Researcher: The target is a type II toxin-antitoxin system RelE/ParE family toxin from Embleya hyalina: MSYAVAYAPAAEVELRRLGPDPLRAFERGMGVLARDPYGHGSGPARAGYEDCRDATVADVVIRYEVSKSVLRVTVVRATPSPF

The starting antibody Fv, numbered sequentially along each chain, is: VH: QVQLQESGPGLVKPSQTLSLTCTVSGGRLGSSRYAWSWIRQPPGKGLEWIGVIKYKGSTKYSPSLKSRVSISWDTSKNQFSLKLSSVTPADTAVYYCARLRIEHFSFFFDYWGQGTMVTVSS VL: QSALTQPPSVSGTPGQSVTISCAGANNNVDFGDFVSWYQQLPGTAPKLMIYKNSERPSGIPDRFSGSKSGNTASLTISGLQAEDEADYYCASYDGGNRMVFGTGTKLTVL

The predicted pose of the binder on its target:
């Protein structure tokens, strides 16, 4: 079962700054994340809060929220890593 | 188990270039999950971040040192290096190399070398 | 650029708890939200004690704990032991593509 992916306005603004190739790579990676939003390479943004998570997807660092009841991932922030 | 080891001269004369090398064992230098940093500590003083080199060779430096510092690497030798030009006695410090773990929005130094003392004196 | 301010020294007796503060950390939910803590025993390299504000690496005793509220991070050492006598540093990303260490705290065990 794959989660639906939604984007908060701040994340949409950041993602529009990507060129076409990085954006396509990001979108492919989000497909993988959506199949397992608790999976490899992700982790809770804060200890004890498993549904607010950080991950790196195709060199874009994201913070996202998992809504299990409606099978949705909402990307709250997206930005290239500063390092 | 990852290990870092600093090497280089312990005494450098004023106006010369301080040059140090960090040799990494038990891990690969070119992973995108890590950056490789130099940090120094003058005797009796606190830790000062110098800069970092990341996968693909990108560098970032402390603003206070940026005009005098260069960090480079040789991935075939699994080594990264520090050059600090035009040194003065104020550059006397223990110099550490360290691995910066890049974990999404979080950055922290998980492995450190033992440090090497560099004295700048005539 | 924000500096990370720590008290120059703290002290406690064996068995007590002490808390070391780290003020001026960025409260941005991005890269500046996380603080790490390092112990430096005399004559040795720093050692990672806490990352992501409150996470302990494997091998670090659970008597070391961390927290962050607003712009202030805290390291708490409970069940204080003589071997905890060391210098302690916080660190964080400062929003300008650089890492910043705190001013350092000498912990004395009386």
């Amino acid at each position: 079962m794959s989660y639906a992916v939604a984007y908060a306005p701040a994340a949409e603004v950041e993602l529009r700054r990507l060129g076409p190739d990085p954006l396509r790579a990001f979108e492919r990676g989000m497909g993988v994340l959506a199949r397992d939003p608790y999976g490899h390479g992700s982790g809770p943004a804060r200890a004890g809060y498993e549904d607010c998570r950080d991950a790196t997807v195709a060199d874009v660092v994201i913070r996202y929220e998992v809504s299990k009841s409606v099978l949705r991932v909402t990307v709250v922030r997206a930005t290239p890593s500063p390092f | 188990q990852v290990q870092l080891q600093e090497s280089g001269p312990g005494l450098v004369k004023p106006s010369q270039t301080l040059s140090l090398t960090c040799t990494v064992s038990g891990g690969r230098l070119g992973s995108s999950r890590y950056a490789w940093s130099w940090i120094r500590q003058p005797p009796g003083k606190g830790l000062e971040w110098i800069g970092v080199i990341k996968y693909k060779g990108s560098t970032k430096y402390s603003p206070s040192l940026k005009s005098r510092v260069s960090i480079s690497w040789d991935t075939s030798k699994n080594q990264f290096s520090l050059k600090l030009s035009s040194v003065t006695p104020a550059d006397t410090a223990v110099y550490y190399c360290a691995r910066l773990r890049i974990e999404h929005f979080s950055f922290f130094f998980d492995y450190w070398g033992q440090g090497t003392m560099v004295t700048v004196s005539s | 650029q924000s500096a990370l301010t720590q008290p120059p020294s703290v002290s406690g007796t064996p068995g007590q708890s002490v808390t070391i503060s780290c003020a001026g950390a960025n409260n941005n939910v991005d890269f500046g939200d996380f603080v790490s803590w390092y112990q430096q025993l005399p004559g040795t390299a720093p050692k990672l004690m806490i990352y992501k504000n409150s996470e302990r690496p494997s091998g670090i005793p659970d008597r070391f704990s961390g927290s962050k509220s607003g712009n202030t991070a805290s390291l708490t050492i409970s069940g204080l032991q003589a071997e905890d006598e060391a210098d302690y540093y916080c660190a964080s990303y400062d929003g300008g593509n650089r890492m910043v260490f705190g001013t350092g705290t000498k912990l004395t065990v009386l």

Where does it sit?

Modeller: It covers strands carrying target Asp54 to Thr56, Val61 to Arg63, Arg77 and Thr79, plus nearby loops and the terminal Pro82 and Phe83. All structures and binding effects here are computed, not measured.

Researcher: What does VH Phe105Tyr/VL Phe31Val do?

Modeller: It is predicted to be strongly deleterious, with no reliable pose. In the reference, our best design so far, VH Phe105 in CDR-H3 lies against target Asp54 and Val61 to Arg63, while VL Phe31 in CDR-L1 covers Val61, Thr79 and Pro82. Either the added hydroxyl or the lost ring could spoil that packing.

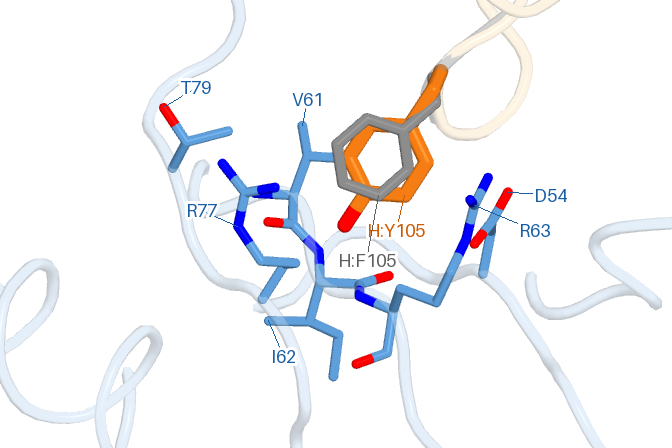
VH Phe105Tyr overlaid on the reference pose near target Val61 to Arg63, with the old side chain gray, the new orange and the target blue. Dashes in these pictures mark polar contacts in a single prediction; the discussion ignores those that don't recur across predictions.

Researcher: And VL Lys52Leu/Tyr93Asp?

Modeller: This mutant is a far poorer predicted binder and cannot be placed confidently. VL Lys52 in CDR-L2 only grazes target Pro44 and Ala45, but VL Tyr93 in CDR-L3 rests on Pro82 and Phe83. A carboxylate probably suits those nonpolar rings badly, though either substitution could contribute.

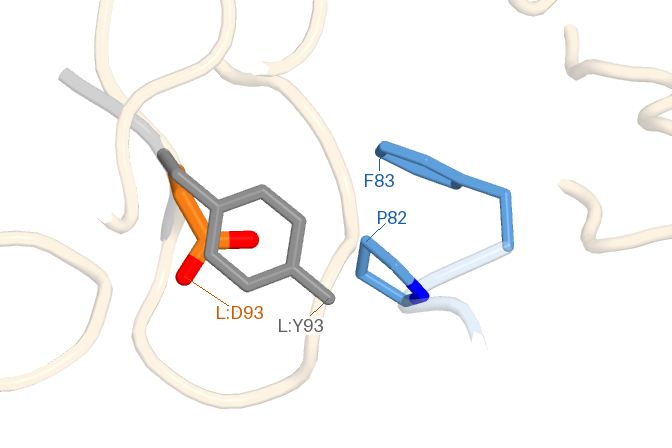
VL Tyr93Asp beside target Pro82 and Phe83.

Researcher: What about VH Leu100Ile?

Modeller: It is predicted to weaken binding greatly, leaving the pose uncertain. VH Leu100 in CDR-H3 packs against target Phe83. Isoleucine is similarly hydrophobic but branches nearer the backbone, which may alter the fit.

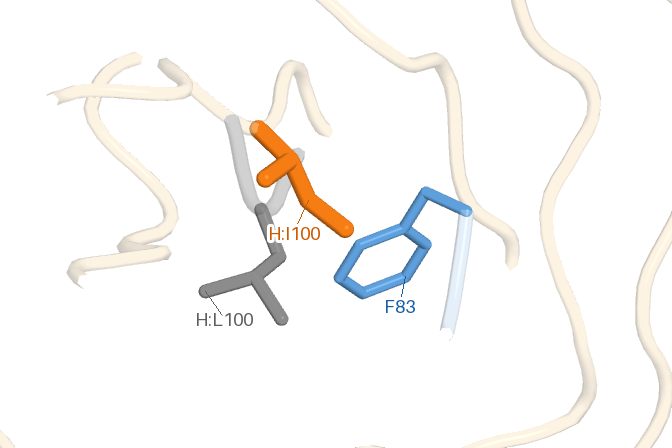
VH Leu100Ile beside target Phe83.

Researcher: And VL Lys52Ile alone?

Modeller: That is predicted to be deleterious. Isoleucine loses even the light touch on target Pro44 and Ala45, so lysine's reach or polar tip may matter at this edge.

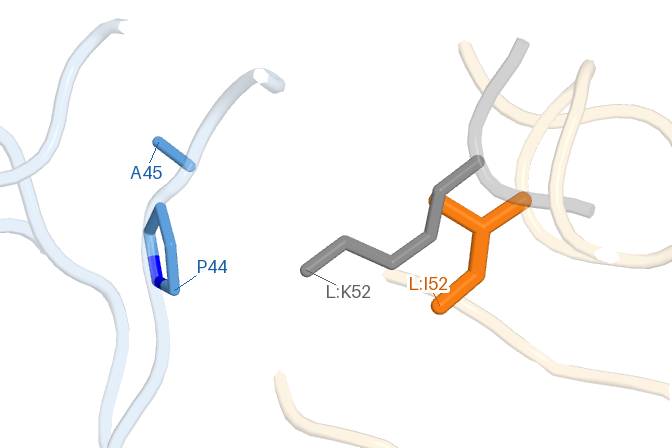
VL Lys52Ile near target Pro44 and Ala45.

Researcher: How does VH Phe105Leu/VL Lys52Trp fare?

Modeller: It is a much poorer predicted binder, without a dependable pose. Leucine offers less surface to the strand around target Val61, and tryptophan brings bulk toward Pro44. Their effects cannot be separated.

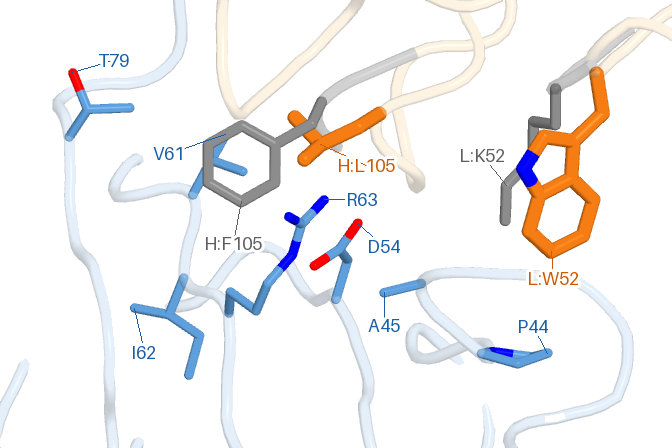
VH Phe105Leu/VL Lys52Trp with target Pro44, Ala45 and Val61 to Arg63.

Researcher: What about VL Tyr93Glu?

Modeller: It is predicted to be strongly deleterious, and no convincing pose emerges. This substitution isolates the position, suggesting that an acid cannot replace the ring against target Pro82 and Phe83.

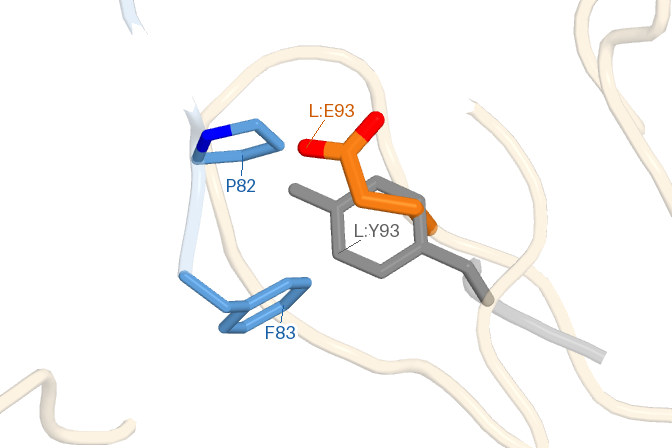
VL Tyr93Glu beside target Pro82 and Phe83.

Researcher: And VH Leu100Ile/VL Asn28Phe?

Modeller: The pair is predicted to be roughly neutral, so the reference stays. VH Ile100 only brushes target Phe83, and VL position 28 in CDR-L1 makes no lasting contact either way. VH Phe105 gains packing on target Arg77, while VL Asp30 loses its salt bridge there. The contacts do not explain why Ile100 is tolerated here but not alone.

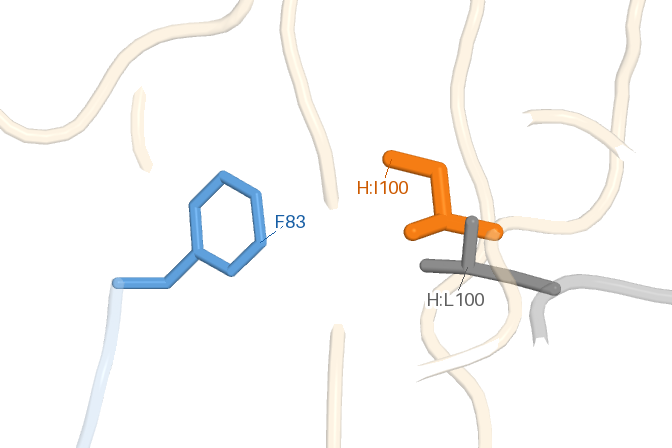
VH Leu100Ile beside target Phe83.

Researcher: What does VH Ser32Arg/Lys60Tyr do?

Modeller: It is predicted to strengthen binding and becomes the reference. In CDR-H1, where serine made no steady contact, VH Arg32 forms a salt bridge with target Asp59. VH Tyr60 in CDR-H2 packs against Phe83 as lysine did, now ring against ring, and VL Asn97 gains a hydrogen bond to the Phe83 backbone. Either substitution could supply the benefit.

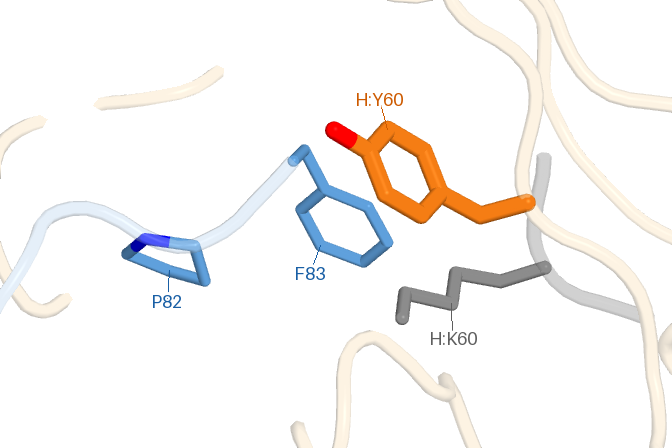
VH Lys60Tyr near target Pro82 and Phe83.

Researcher: And VH His104Gly/Phe107Val, both in CDR-H3?

Modeller: This mutant is predicted to weaken binding sharply. VH His104 hydrogen-bonds to the target Gly41 backbone and to Thr56, and packs along Asp54 to Thr56, whereas glycine merely skims Val61 and Pro82. VH Val107 keeps Pro82 but loses Phe83, and the Asp59 salt bridge disappears too. Both smaller residues plausibly cost something.

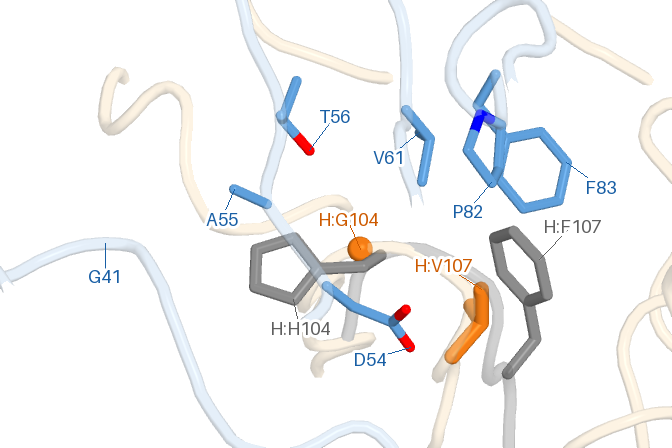
VH His104Gly/Phe107Val with target Gly41, Asp54 to Thr56, Pro82 and Phe83.

Researcher: What about VL Asn97Met?

Modeller: It is a far poorer predicted binder, with no trustworthy pose. VL Asn97 in CDR-L3 both packs against target Phe83 and hydrogen-bonds to its backbone. Methionine's side chain cannot donate a hydrogen bond, which may explain the loss.

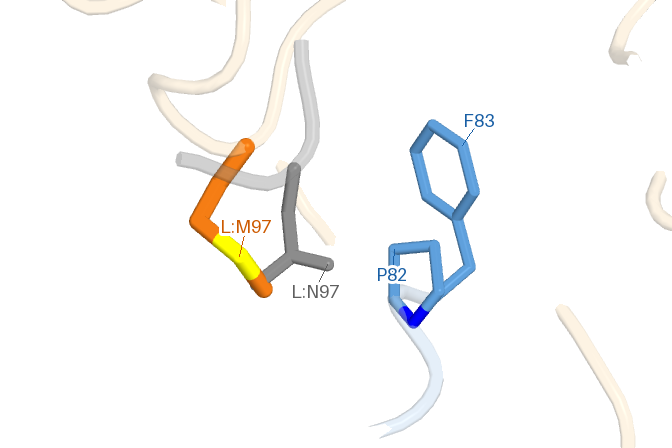
VL Asn97Met overlaid on the reference pose near target Pro82 and Phe83.

Researcher: And VH Arg32Asn/VL Lys52Trp?

Modeller: The combination is predicted to be strongly deleterious. Shorter and uncharged, VH Asn32 loses target Asp59. In this reference VL Lys52 hydrogen-bonds to the Pro44 backbone, which tryptophan only grazes. Two polar links go together, so neither alone takes the blame.

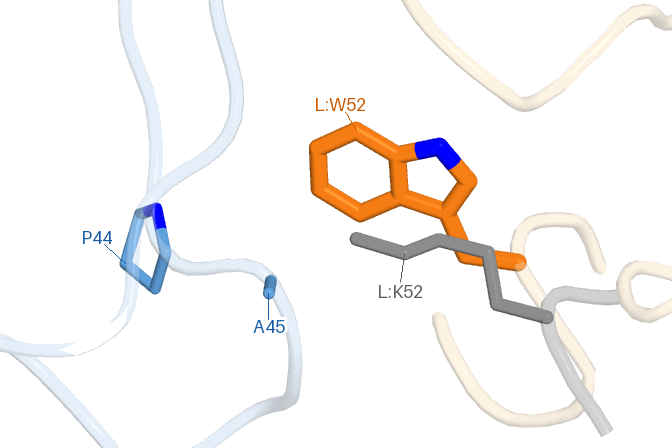
VL Lys52Trp near target Pro44 and Ala45.

Researcher: How does VH Tyr60Asp fare?

Modeller: It is predicted to weaken binding. Aspartate leaves target Phe83 and scarcely reaches Pro82, while VH Lys54 and VL Asn97 lose hydrogen bonds to the Phe83 backbone. Covering that ring seems to need a longer side chain with more nonpolar surface.

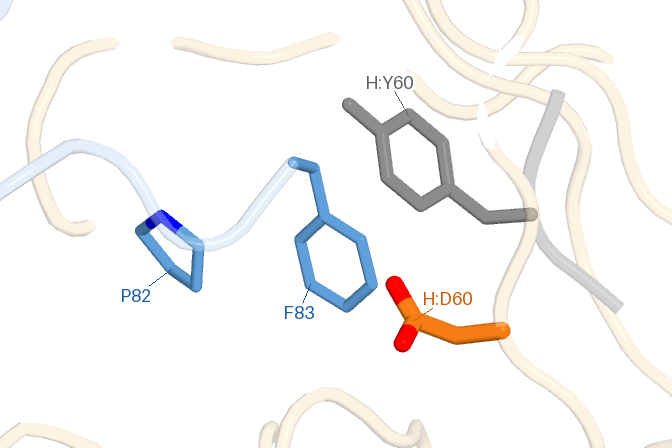
VH Tyr60Asp near target Pro82 and Phe83.

Researcher: And VL Asp33Glu?

Modeller: It is predicted to be beneficial and is carried forward. Both acids at this CDR-L1 position form salt bridges with target Arg63 and Arg77. The extra methylene may improve their geometry, but the partners are unchanged.

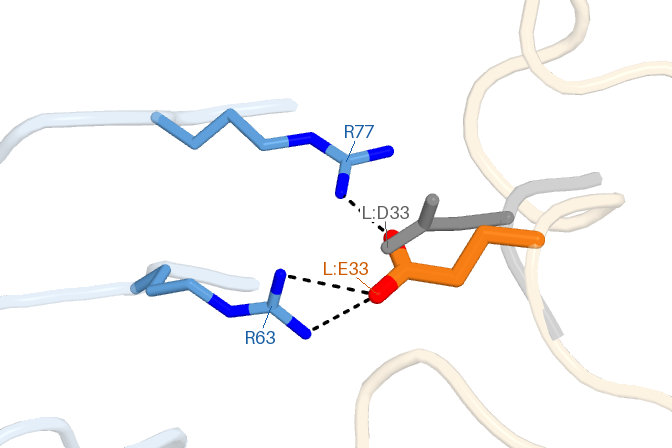
VL Asp33Glu with target Arg63 and Arg77.

Researcher: What about VH Lys54Asn/VL Asn97Arg?

Modeller: This is a better predicted binder and becomes the reference. In CDR-H2, VH Asn54 still packs against target Phe83 but gives up lysine's backbone hydrogen bond, which in the preceding reference goes to Pro82. VL Arg97 shifts its packing and backbone hydrogen bond from Phe83 to Pro82, so it remains a donor. VH Tyr55 also gains a hydrogen bond to Asp59, and VH Phe105 reaches Thr79. Credit belongs to the pair.

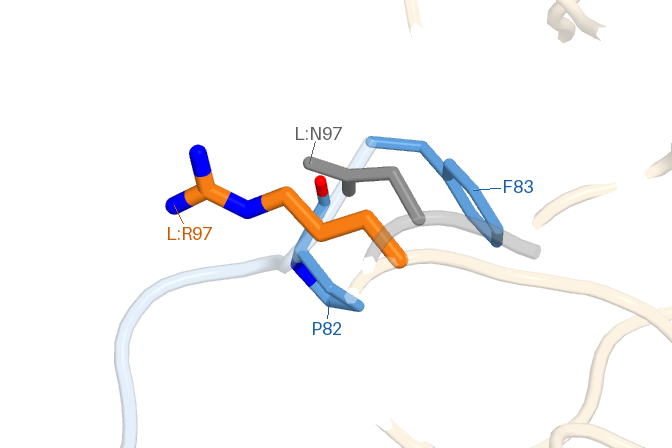
VL Asn97Arg beside target Pro82 and Phe83.

Researcher: And VH His104Gly/VL Glu33Asp?

Modeller: It is predicted to be strongly deleterious. Glycine again forfeits the hydrogen bonds to target Gly41 and Thr56, and VL Asp33 holds Arg77 but loses Arg63. Both losses probably contribute.

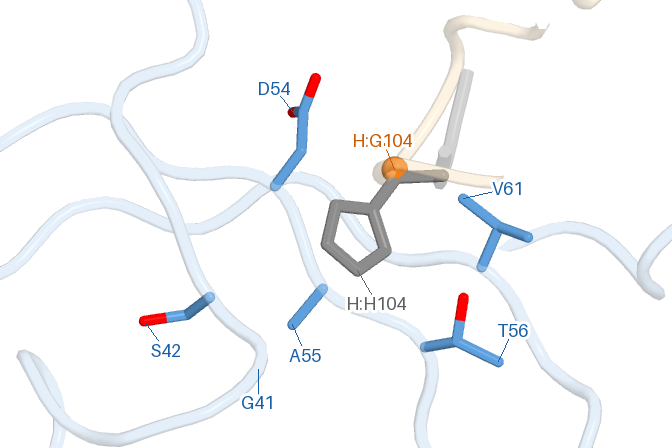
VH His104Gly near target Gly41 and Asp54 to Thr56.

Researcher: Which design is best overall?

Modeller: The one carrying VH Ser32Arg/Lys54Asn/Lys60Tyr and VL Asp33Glu/Asn97Arg. It is a far better predicted binder than the start, with a confidently modelled interface: VH: QVQLQESGPGLVKPSQTLSLTCTVSGGRLGSRRYAWSWIRQPPGKGLEWIGVINYKGSTYYSPSLKSRVSISWDTSKNQFSLKLSSVTPADTAVYYCARLRIEHFSFFFDYWGQGTMVTVSS VL: QSALTQPPSVSGTPGQSVTISCAGANNNVDFGEFVSWYQQLPGTAPKLMIYKNSERPSGIPDRFSGSKSGNTASLTISGLQAEDEADYYCASYDGGRRMVFGTGTKLTVL

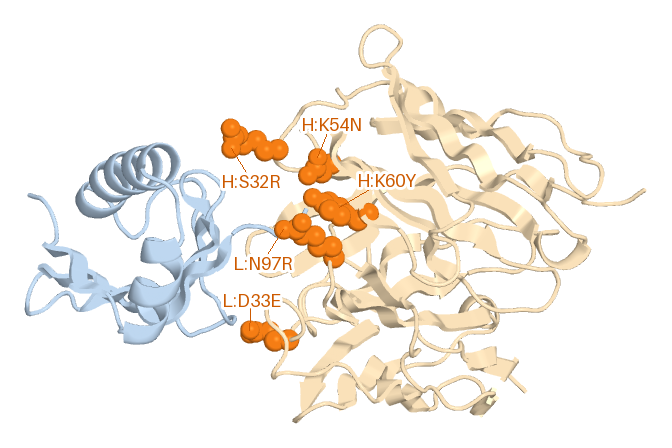
The final complex, with the target pale blue, the binder pale orange and the substituted side chains as orange spheres.

Researcher: So what does this target want?

Modeller: The predictions favor a largely hydrophobic cradle for target Pro82 and Phe83, including VH Tyr60, Leu100 and Phe107 and VL Tyr93, with a backbone hydrogen-bond donor at VL 97. Along the strands they favor the rings of VH Phe105 and VL Phe31, and VH His104 bonding to Gly41 and Thr56, although these three are only tested in paired substitutions.

Around that core they favor complementary polar groups: VH Arg32 for target Asp59, VL Glu33 for Arg63 and Arg77, and VL Lys52 for the Pro44 backbone. They disfavor acids at VH 60 or VL 93, hydrophobic replacements at VL 52 or 97, and shrinking the CDR-H3 side chains that meet the target.